# Side-chain swaps in a nanobody against a DUF309 domain-containing protein

Target, a DUF309 domain-containing protein from Aquificota: MRFVDVRNLIGKAFCDYLLTGDINFRNLYLSVEVPKEFENYKRERVTFYETFISGYKNFIPAKGCKEVVLLARVLNNKGYYFEAHEVVEKFWLRCDCPEKKLLQAVIQTAIANMHLENRNLKSYSRMKELALENLKPYRGVICTVEVENLKEELRKERGFLKF

Starting nanobody, numbered sequentially rather than by an antibody scheme: QVQLVESGGGSVQAGGSLRLSCAASGVTGSIDVMGWFRQAPGKQREFVAAIDWDVGFTYYADSVKGRFTITRDNAKNTMYLQMDSLKPEDTAVYYCNALIIDVNDVKYEYWGQGTQVTVSS

Here is the predicted structure of the unmutated complex.
Amino acid sequence: MRFVDVRNLIGKAFCDYLLTGDINFRNLYLSVEVPKEFENYKRERVTFYETFISGYKNFIPAKGCKEVVLLARVLNNKGYYFEAHEVVEKFWLRCDCPEKKLLQAVIQTAIANMHLENRNLKSYSRMKELALENLKPYRGVICTVEVENLKEELRKERGFLKF
Amino acid sequence: QVQLVESGGGSVQAGGSLRLSCAASGVTGSIDVMGWFRQAPGKQREFVAAIDWDVGFTYYADSVKGRFTITRDNAKNTMYLQMDSLKPEDTAVYYCNALIIDVNDVKYEYWGQGTQVTVSS
């Protein structure tokens, strides 16, 4: 079981819990056994997940784009970029909605932060370009995103991005 | 180039079964998620089912739960949709959809050409 397998399993289960409130997802990330070298990672993530759920229980299950983006913003601003992109992506995949490209730009913003964290500046820049393109049709505030502020954030040369 | 190729569409009577397949070719990185959407004439495209490629979590629209089953074959980069107890309202063009991560860790969305499913009364 590689690090990516552990991150994906517990993070994806957490995000499914945020979207559904289904206790089976929460029980999954609480109970899964991981290799010894990843036990500290799991412990840190699960401690954060349980604290996050307690603090935002009124938004779980996240039923609309506003709630999903609000939860993702908190995750992103606390450095949980994988979970931030994943919770929006799970909602976005099922979204048959006018804001679908805006949600894609939010996902790409969180992915850009993942690349920056790994010092992959090429992919960081590419994700920002794609996000800006997806934002072109939108103005004002959509799904709690201040679109013009996000466009300005994405034009930054460097640094972690907020939405 | 990544290509998604659907197969298995056709016509059946109500209560019948069909199995759709979608094979992904040209994948140089990894598949993140694959799924099915459908579009009936004069309606918006709607989500049907999806499968997370590495952890295997499955997702279904309420209208198909208990009747449709999505599965994957990791070795073939192929997903399947088993459609049982088909109803006339399942008549639509079914589209394969995938999120695929390239060699530069950039995530792209891909769509297939669509396959027609027709369910007669």

All structures and binding outcomes described here were computed, and none was measured experimentally.

## Val55 to Gly

The starting nanobody served as the first template, the design that each variant was built from and compared with. Its Val55, in CDR2, lay against target Asn8, Leu9 and Lys12. When it was swapped for Gly, predicted binding fell sharply. The variant could not be placed reliably on the target. Glycine probably both removed a nonpolar contact and loosened the loop.

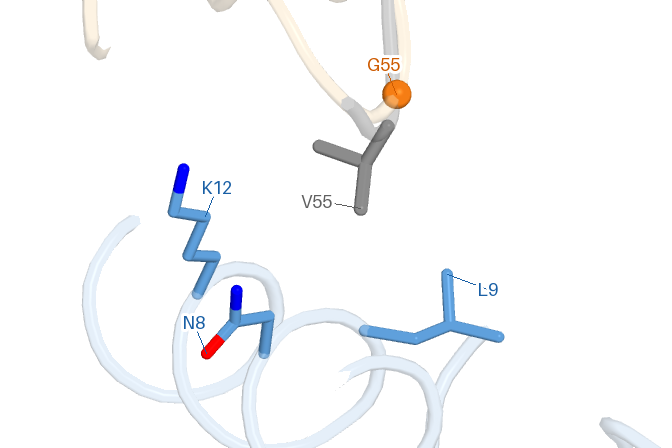
Binder Val55 to Gly near target Asn8, Leu9 and Lys12, with the old side chain in gray, the new residue in orange and target residues in blue. Only one of the repeated predictions is pictured each time, with dashes for its possible hydrogen bonds; a bond that most other predictions lack is treated as absent in the text.

## Leu99 to Lys

Binder Leu99, in CDR3, rested on target Glu89, Trp92 and Leu93. Binding was modelled for a swap to Lys, which hurt it badly. The lysine formed a salt bridge with Glu89 and still met Trp92, but left Leu93, which binder Ala50 now touched. The ion pair apparently did not repay the cost of putting a charge on a largely hydrophobic patch.

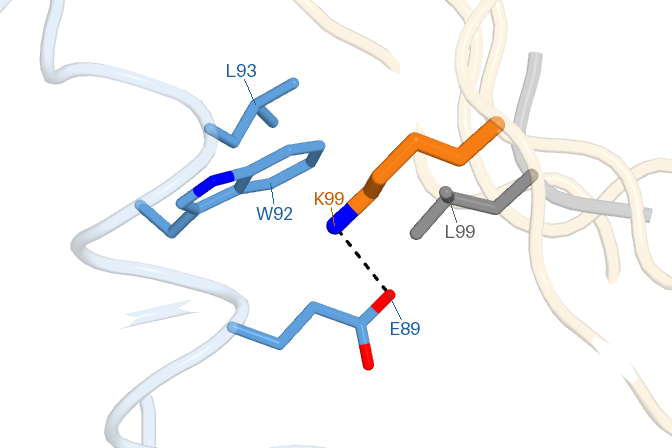
Binder Leu99 to Lys near target Glu89, Trp92 and Leu93.

## Val55 to Ser, Tyr59 to Met and Val106 to Ala

Besides Val55, this variant changed CDR2 Tyr59, which hydrogen-bonded to target Asp16 and Lys90 and contacted Arg94, and CDR3 Val106, which touched target Arg126 and Met127. The swaps to Ser, Met and Ala, respectively, made the binder far inferior to the template in predicted binding. No dependable complex emerged. Each swap reduced side-chain bulk, but their effects could not be separated.

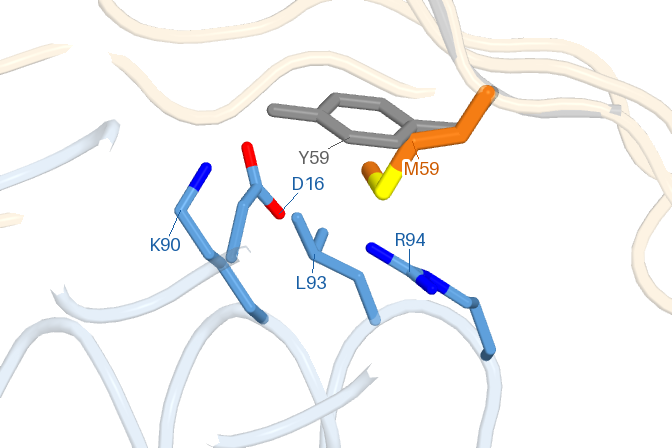
Binder Tyr59 to Met, overlaid on the template's pose, near target Asp16, Lys90, Leu93 and Arg94.

## Asp32 to Ser, Tyr59 to Met and Leu99 to Val

In CDR1, binder Asp32 formed a salt bridge with target Lys12 while sitting near the like-charged Glu89. When it became Ser, together with Tyr59 to Met and Leu99 to Val, predicted binding went down. Ser32 lost the salt bridge, Met59 only grazed target Lys90, Leu93 and Arg94, and Val99 retained just Trp92. The decline may have reflected these losses together.

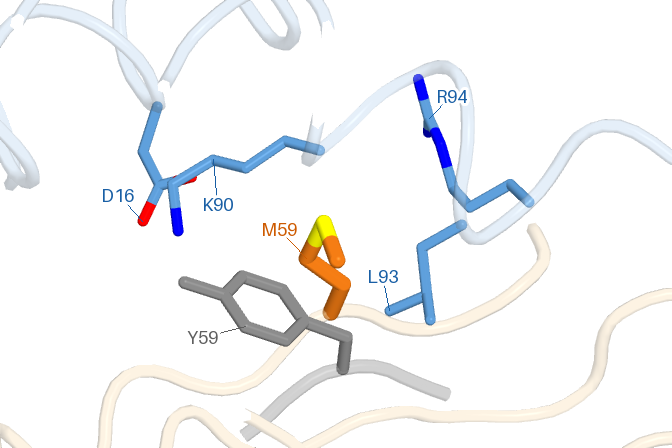
Binder Tyr59 to Met near target Asp16, Lys90, Leu93 and Arg94.

## Glu109 to Gln

Binder Glu109, in CDR3, leaned against target Trp92. A swap to Gln was evaluated and weakened computed binding. Gln109 kept that contact, while binder Asp52 gained a salt bridge with target Lys90 and came near the like-charged Asp16. These contacts did not clearly explain the result, although the negative charge at 109 may have mattered.

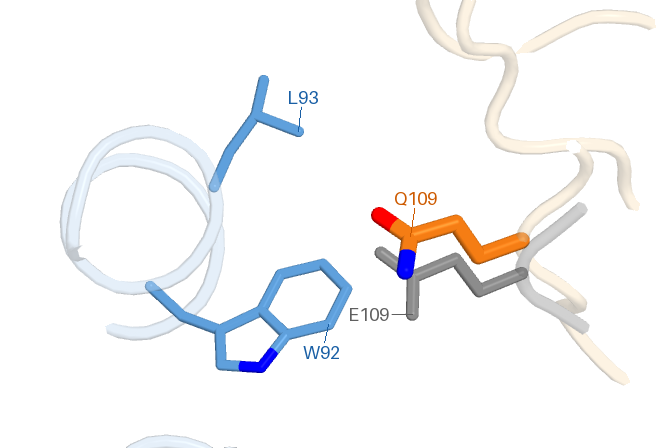
Binder Glu109 to Gln near target Trp92 and Leu93.

## Tyr59 to Leu and Val106 to Met

Binder Tyr59, the partner of target Asp16 and Lys90, became Leu, and Val106, beside target Arg126 and Met127, became Met. The pair was predicted to make the binder superior to the template, and both swaps were carried forward. Leu59 gave up the hydrogen bonds but stayed against Arg94, and binder Asp52 paired with Lys90. Met106 kept valine's partners and also reached target Ser123. Its longer, flexible side chain may have covered that helix better, though neither swap was tested alone.

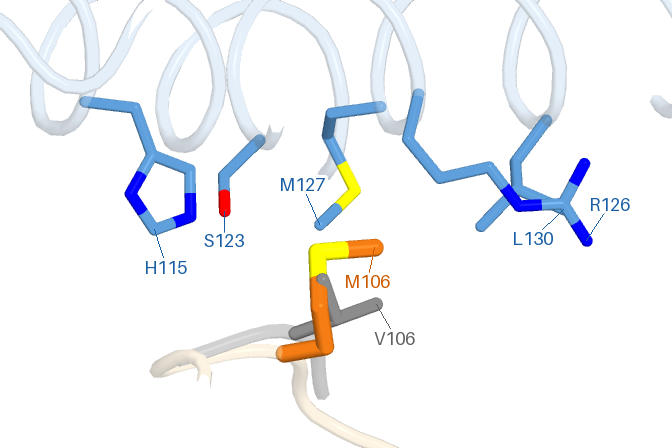
Binder Val106 to Met near target His115, Ser123, Arg126, Met127 and Leu130.

## Asp52 to Ser, Phe57 to Ala and Leu99 to Phe

In CDR2, binder Asp52 formed salt bridges with target Lys12 and Lys90, and Phe57 covered target Leu9, Lys12, Ala13, Phe25 and Leu28. Leu99 touched target Glu89 and Trp92. With these binder residues changed to Ser, Ala and Phe, respectively, predicted binding dropped steeply. The binding mode became uncertain. Lost charge pairing, an uncovered hydrophobic patch or crowding at 99 could each have contributed.

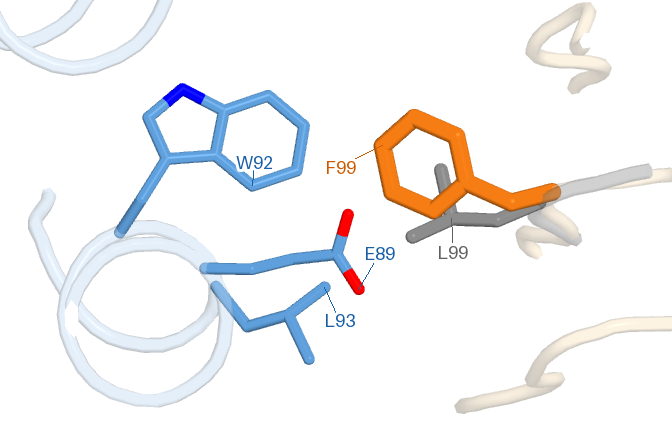
Binder Leu99 to Phe, overlaid on the template's pose, near target Glu89, Trp92 and Leu93.

## Asn97 to Phe

Binder Asn97, at the base of CDR3, only brushed target Leu93. Binding was computed for a swap to Phe, which helped, and this variant became the template. The ring settled against target Trp92 and Leu93, and binder Glu109 gained a hydrogen bond to target Gln104. A large nonpolar group probably suited this hydrophobic surface better than a short amide.

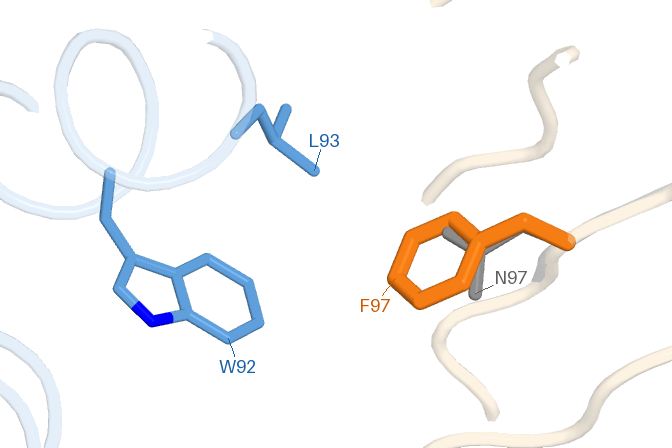
Binder Asn97 to Phe near target Trp92 and Leu93.

## Phe57 to Lys and Leu59 to Trp

Binder Phe57 lay over target Lys12, Ala13, Phe25 and Leu28, and Leu59 met target Arg94. Swapping them for Lys and Trp, respectively, left the binder far inferior to the template in modelled binding. No reliable pose was found. A lysine would plausibly be unwelcome among nonpolar residues and next to target Lys12, but the bulk of Trp59 could also have been responsible.

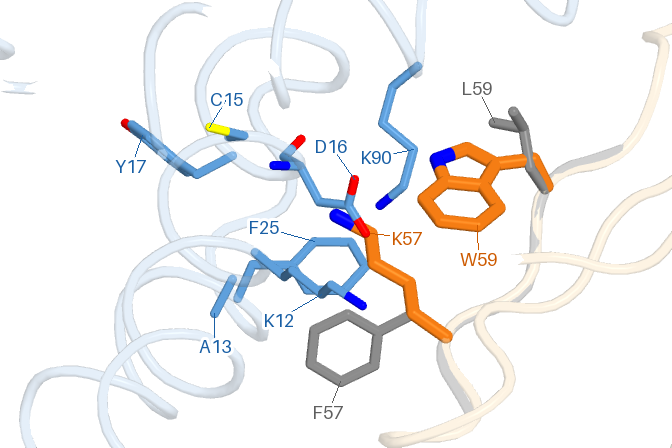
Binder Phe57 to Lys and Leu59 to Trp, overlaid on the template's pose, near target Lys12, Ala13, Asp16, Phe25 and Lys90.

## Val33 to Trp, Phe57 to Trp and Leu59 to Tyr

Binder Val33, in CDR1, made only glancing contact with target Glu89 and Leu93. When it became Trp, along with Phe57 to Trp and Leu59 back to Tyr, predicted binding went up, and all three swaps entered the template.

Trp33 hydrogen-bonded to Glu89 and lay against target Lys90 and Leu93. Trp57 held phenylalanine's partners and extended to target Leu9, while Tyr59 restored the hydrogen bonds to target Asp16 and Lys90. Binder Lys107 also reached target Ile111. Broad aromatic surfaces with well-placed polar groups presumably outweighed the lost salt bridges from binder Asp32 to target Lys12 and from binder Asp52 to Lys90. The gain could not be assigned to any one swap.

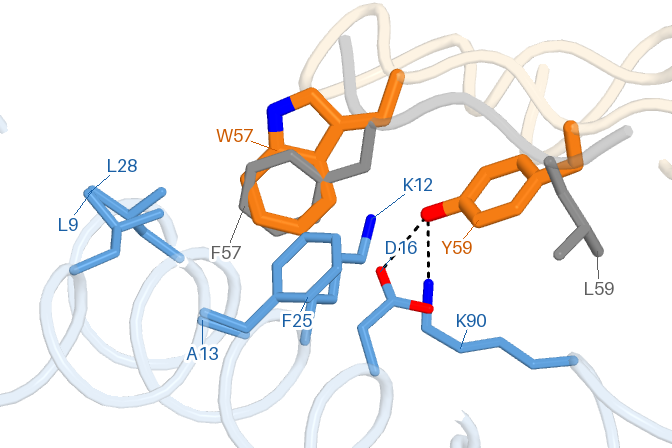
Binder Phe57 to Trp and Leu59 to Tyr near target Leu9, Lys12, Ala13, Asp16, Phe25, Leu28 and Lys90.

## Glu109 to Phe

Binder Glu109 now touched target Trp92 and hydrogen-bonded to Gln104. A swap to Phe was assessed and severely hurt predicted binding. The complex could no longer be modelled with confidence. The ring could not form that hydrogen bond and may have been too bulky. Like Gln earlier, it also removed the negative charge.

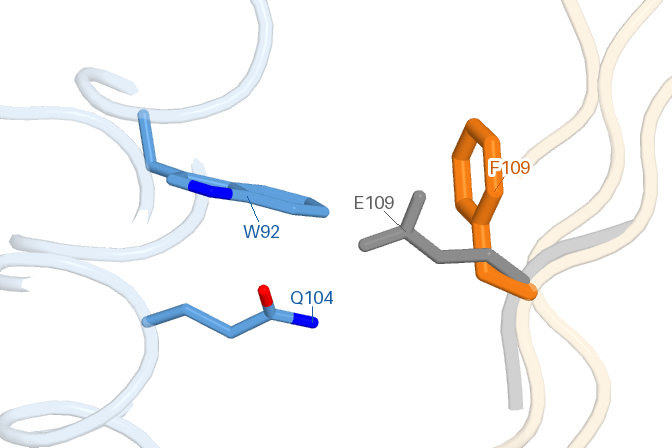
Binder Glu109 to Phe, overlaid on the template's pose, near target Trp92 and Gln104.

## Trp33 to Glu

Binder Trp33 bonded to target Glu89 and covered Lys90 and Leu93. A swap to Glu was expected, from the modelling, to make the binder far inferior to the template. Glu33 stayed against Leu93 and formed a salt bridge with target Arg94, but lost Glu89 and Lys90. The backbone hydrogen bond between binder Phe47 and target Asp96 also disappeared. A small acid was probably a poor substitute for the indole, especially near the acidic Glu89.

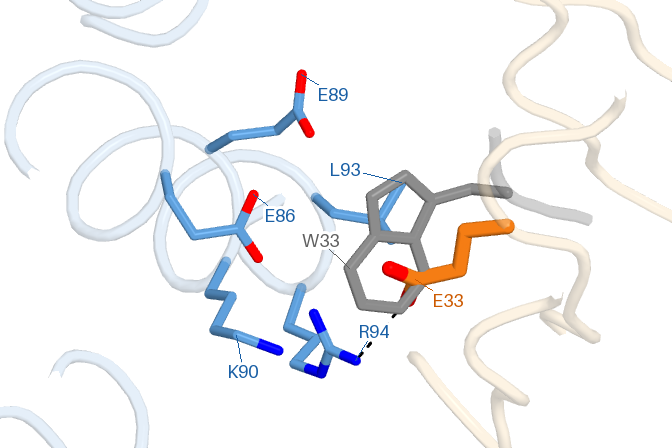
Binder Trp33 to Glu near target Glu86, Glu89, Lys90, Leu93 and Arg94.

## Leu99 to Val, Asn104 to Gly and Asp105 to His

Binder Leu99 contacted target Glu89 and Trp92, while CDR3 Asn104 and Asp105 made backbone hydrogen bonds with target Ser123 and His115, respectively. When these binder residues became Val, Gly and His, computed binding fell substantially. Both backbone bonds survived, and His105 added contact with His115. However, Val99 no longer reached Glu89, and the hydrogen bonds from binder Trp33 to Glu89 and from binder Glu109 to target Gln104 were lost. A shorter side chain at 99 or a more mobile loop may have unsettled the interface.

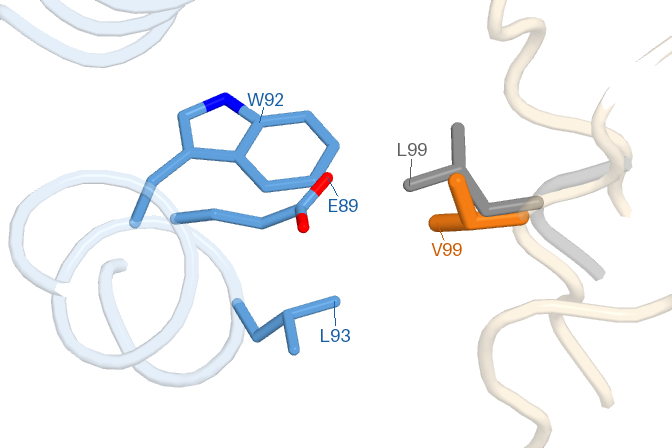
Binder Leu99 to Val near target Glu89, Trp92 and Leu93.

## Lys107 to Tyr and Glu109 to Tyr

In CDR3, binder Lys107 hydrogen-bonded to target His85, formed a salt bridge with Glu89 and touched Ile111. Glu109 engaged target Trp92 and Gln104. Binding was modelled with Tyr at both positions, which hurt it greatly. No trustworthy placement resulted. The rings probably could not replace the charged groups, though the swap at 107 was not tested alone.

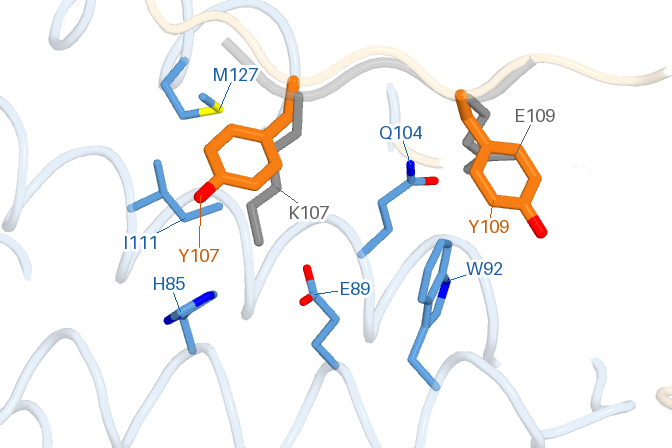
Binder Lys107 to Tyr and Glu109 to Tyr, overlaid on the template's pose, near target His85, Glu89, Trp92, Gln104 and Ile111.

## Phe97 to Ala

Binder Phe97 sat against target Trp92 and Leu93. Trimming it to Ala made the binder inferior to the template in predicted binding. Ala97 had no persistent target contact, and binder Trp33 and Glu109 lost their hydrogen bonds to target Glu89 and Gln104. Together with the earlier swap from Asn, this suggested that the ring both covered the patch and steadied neighboring interactions.

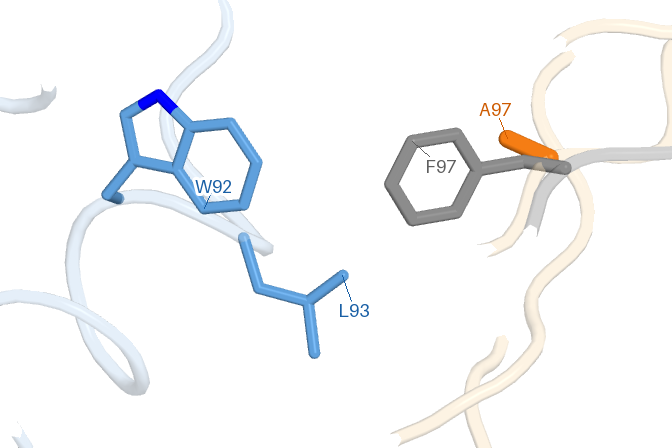
Binder Phe97 to Ala near target Trp92 and Leu93.

## The resulting design

The best design overall carried Val33 to Trp, Phe57 to Trp, Asn97 to Phe and Val106 to Met, with the original Tyr59 restored. It was predicted to bind far better than the starting nanobody, and its interface was modelled with confidence.

Final sequence: QVQLVESGGGSVQAGGSLRLSCAASGVTGSIDWMGWFRQAPGKQREFVAAIDWDVGWTYYADSVKGRFTITRDNAKNTMYLQMDSLKPEDTAVYYCFALIIDVNDMKYEYWGQGTQVTVSS

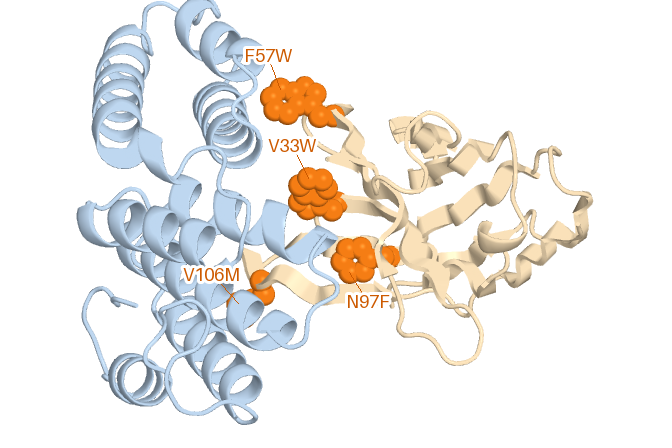
The whole final complex, with the target in pale blue, the binder in pale orange and side chains that differ from the start as orange spheres.

## What the predictions favored

The predictions favored large nonpolar side chains on the target's hydrophobic patches. Binder Trp33, Phe97 and Leu99 covered the region around target Trp92 and Leu93, while binder Trp57 covered target Leu9, Ala13, Phe25 and Leu28. Binder Val55 beside target Lys12 and binder Met106 against target Arg126 and Met127 extended this coverage. Support for Trp57 and Met106 came only from combined swaps.

Around these patches, the favored design matched polar groups. Binder Asp52 and Asp54 paired with target Lys12, binder Lys107 with target His85 and Glu89, and binder Glu109 with target Gln104. Binder Tyr59 bonded to target Asp16 and Lys90, although an improved variant had carried Leu there.

The predictions argued against shrinking binder positions 55 or 97, replacing Glu109 with Gln or an aromatic residue, and placing Glu at 33 or Lys at 99, where a new salt bridge did not compensate for lost nonpolar contact.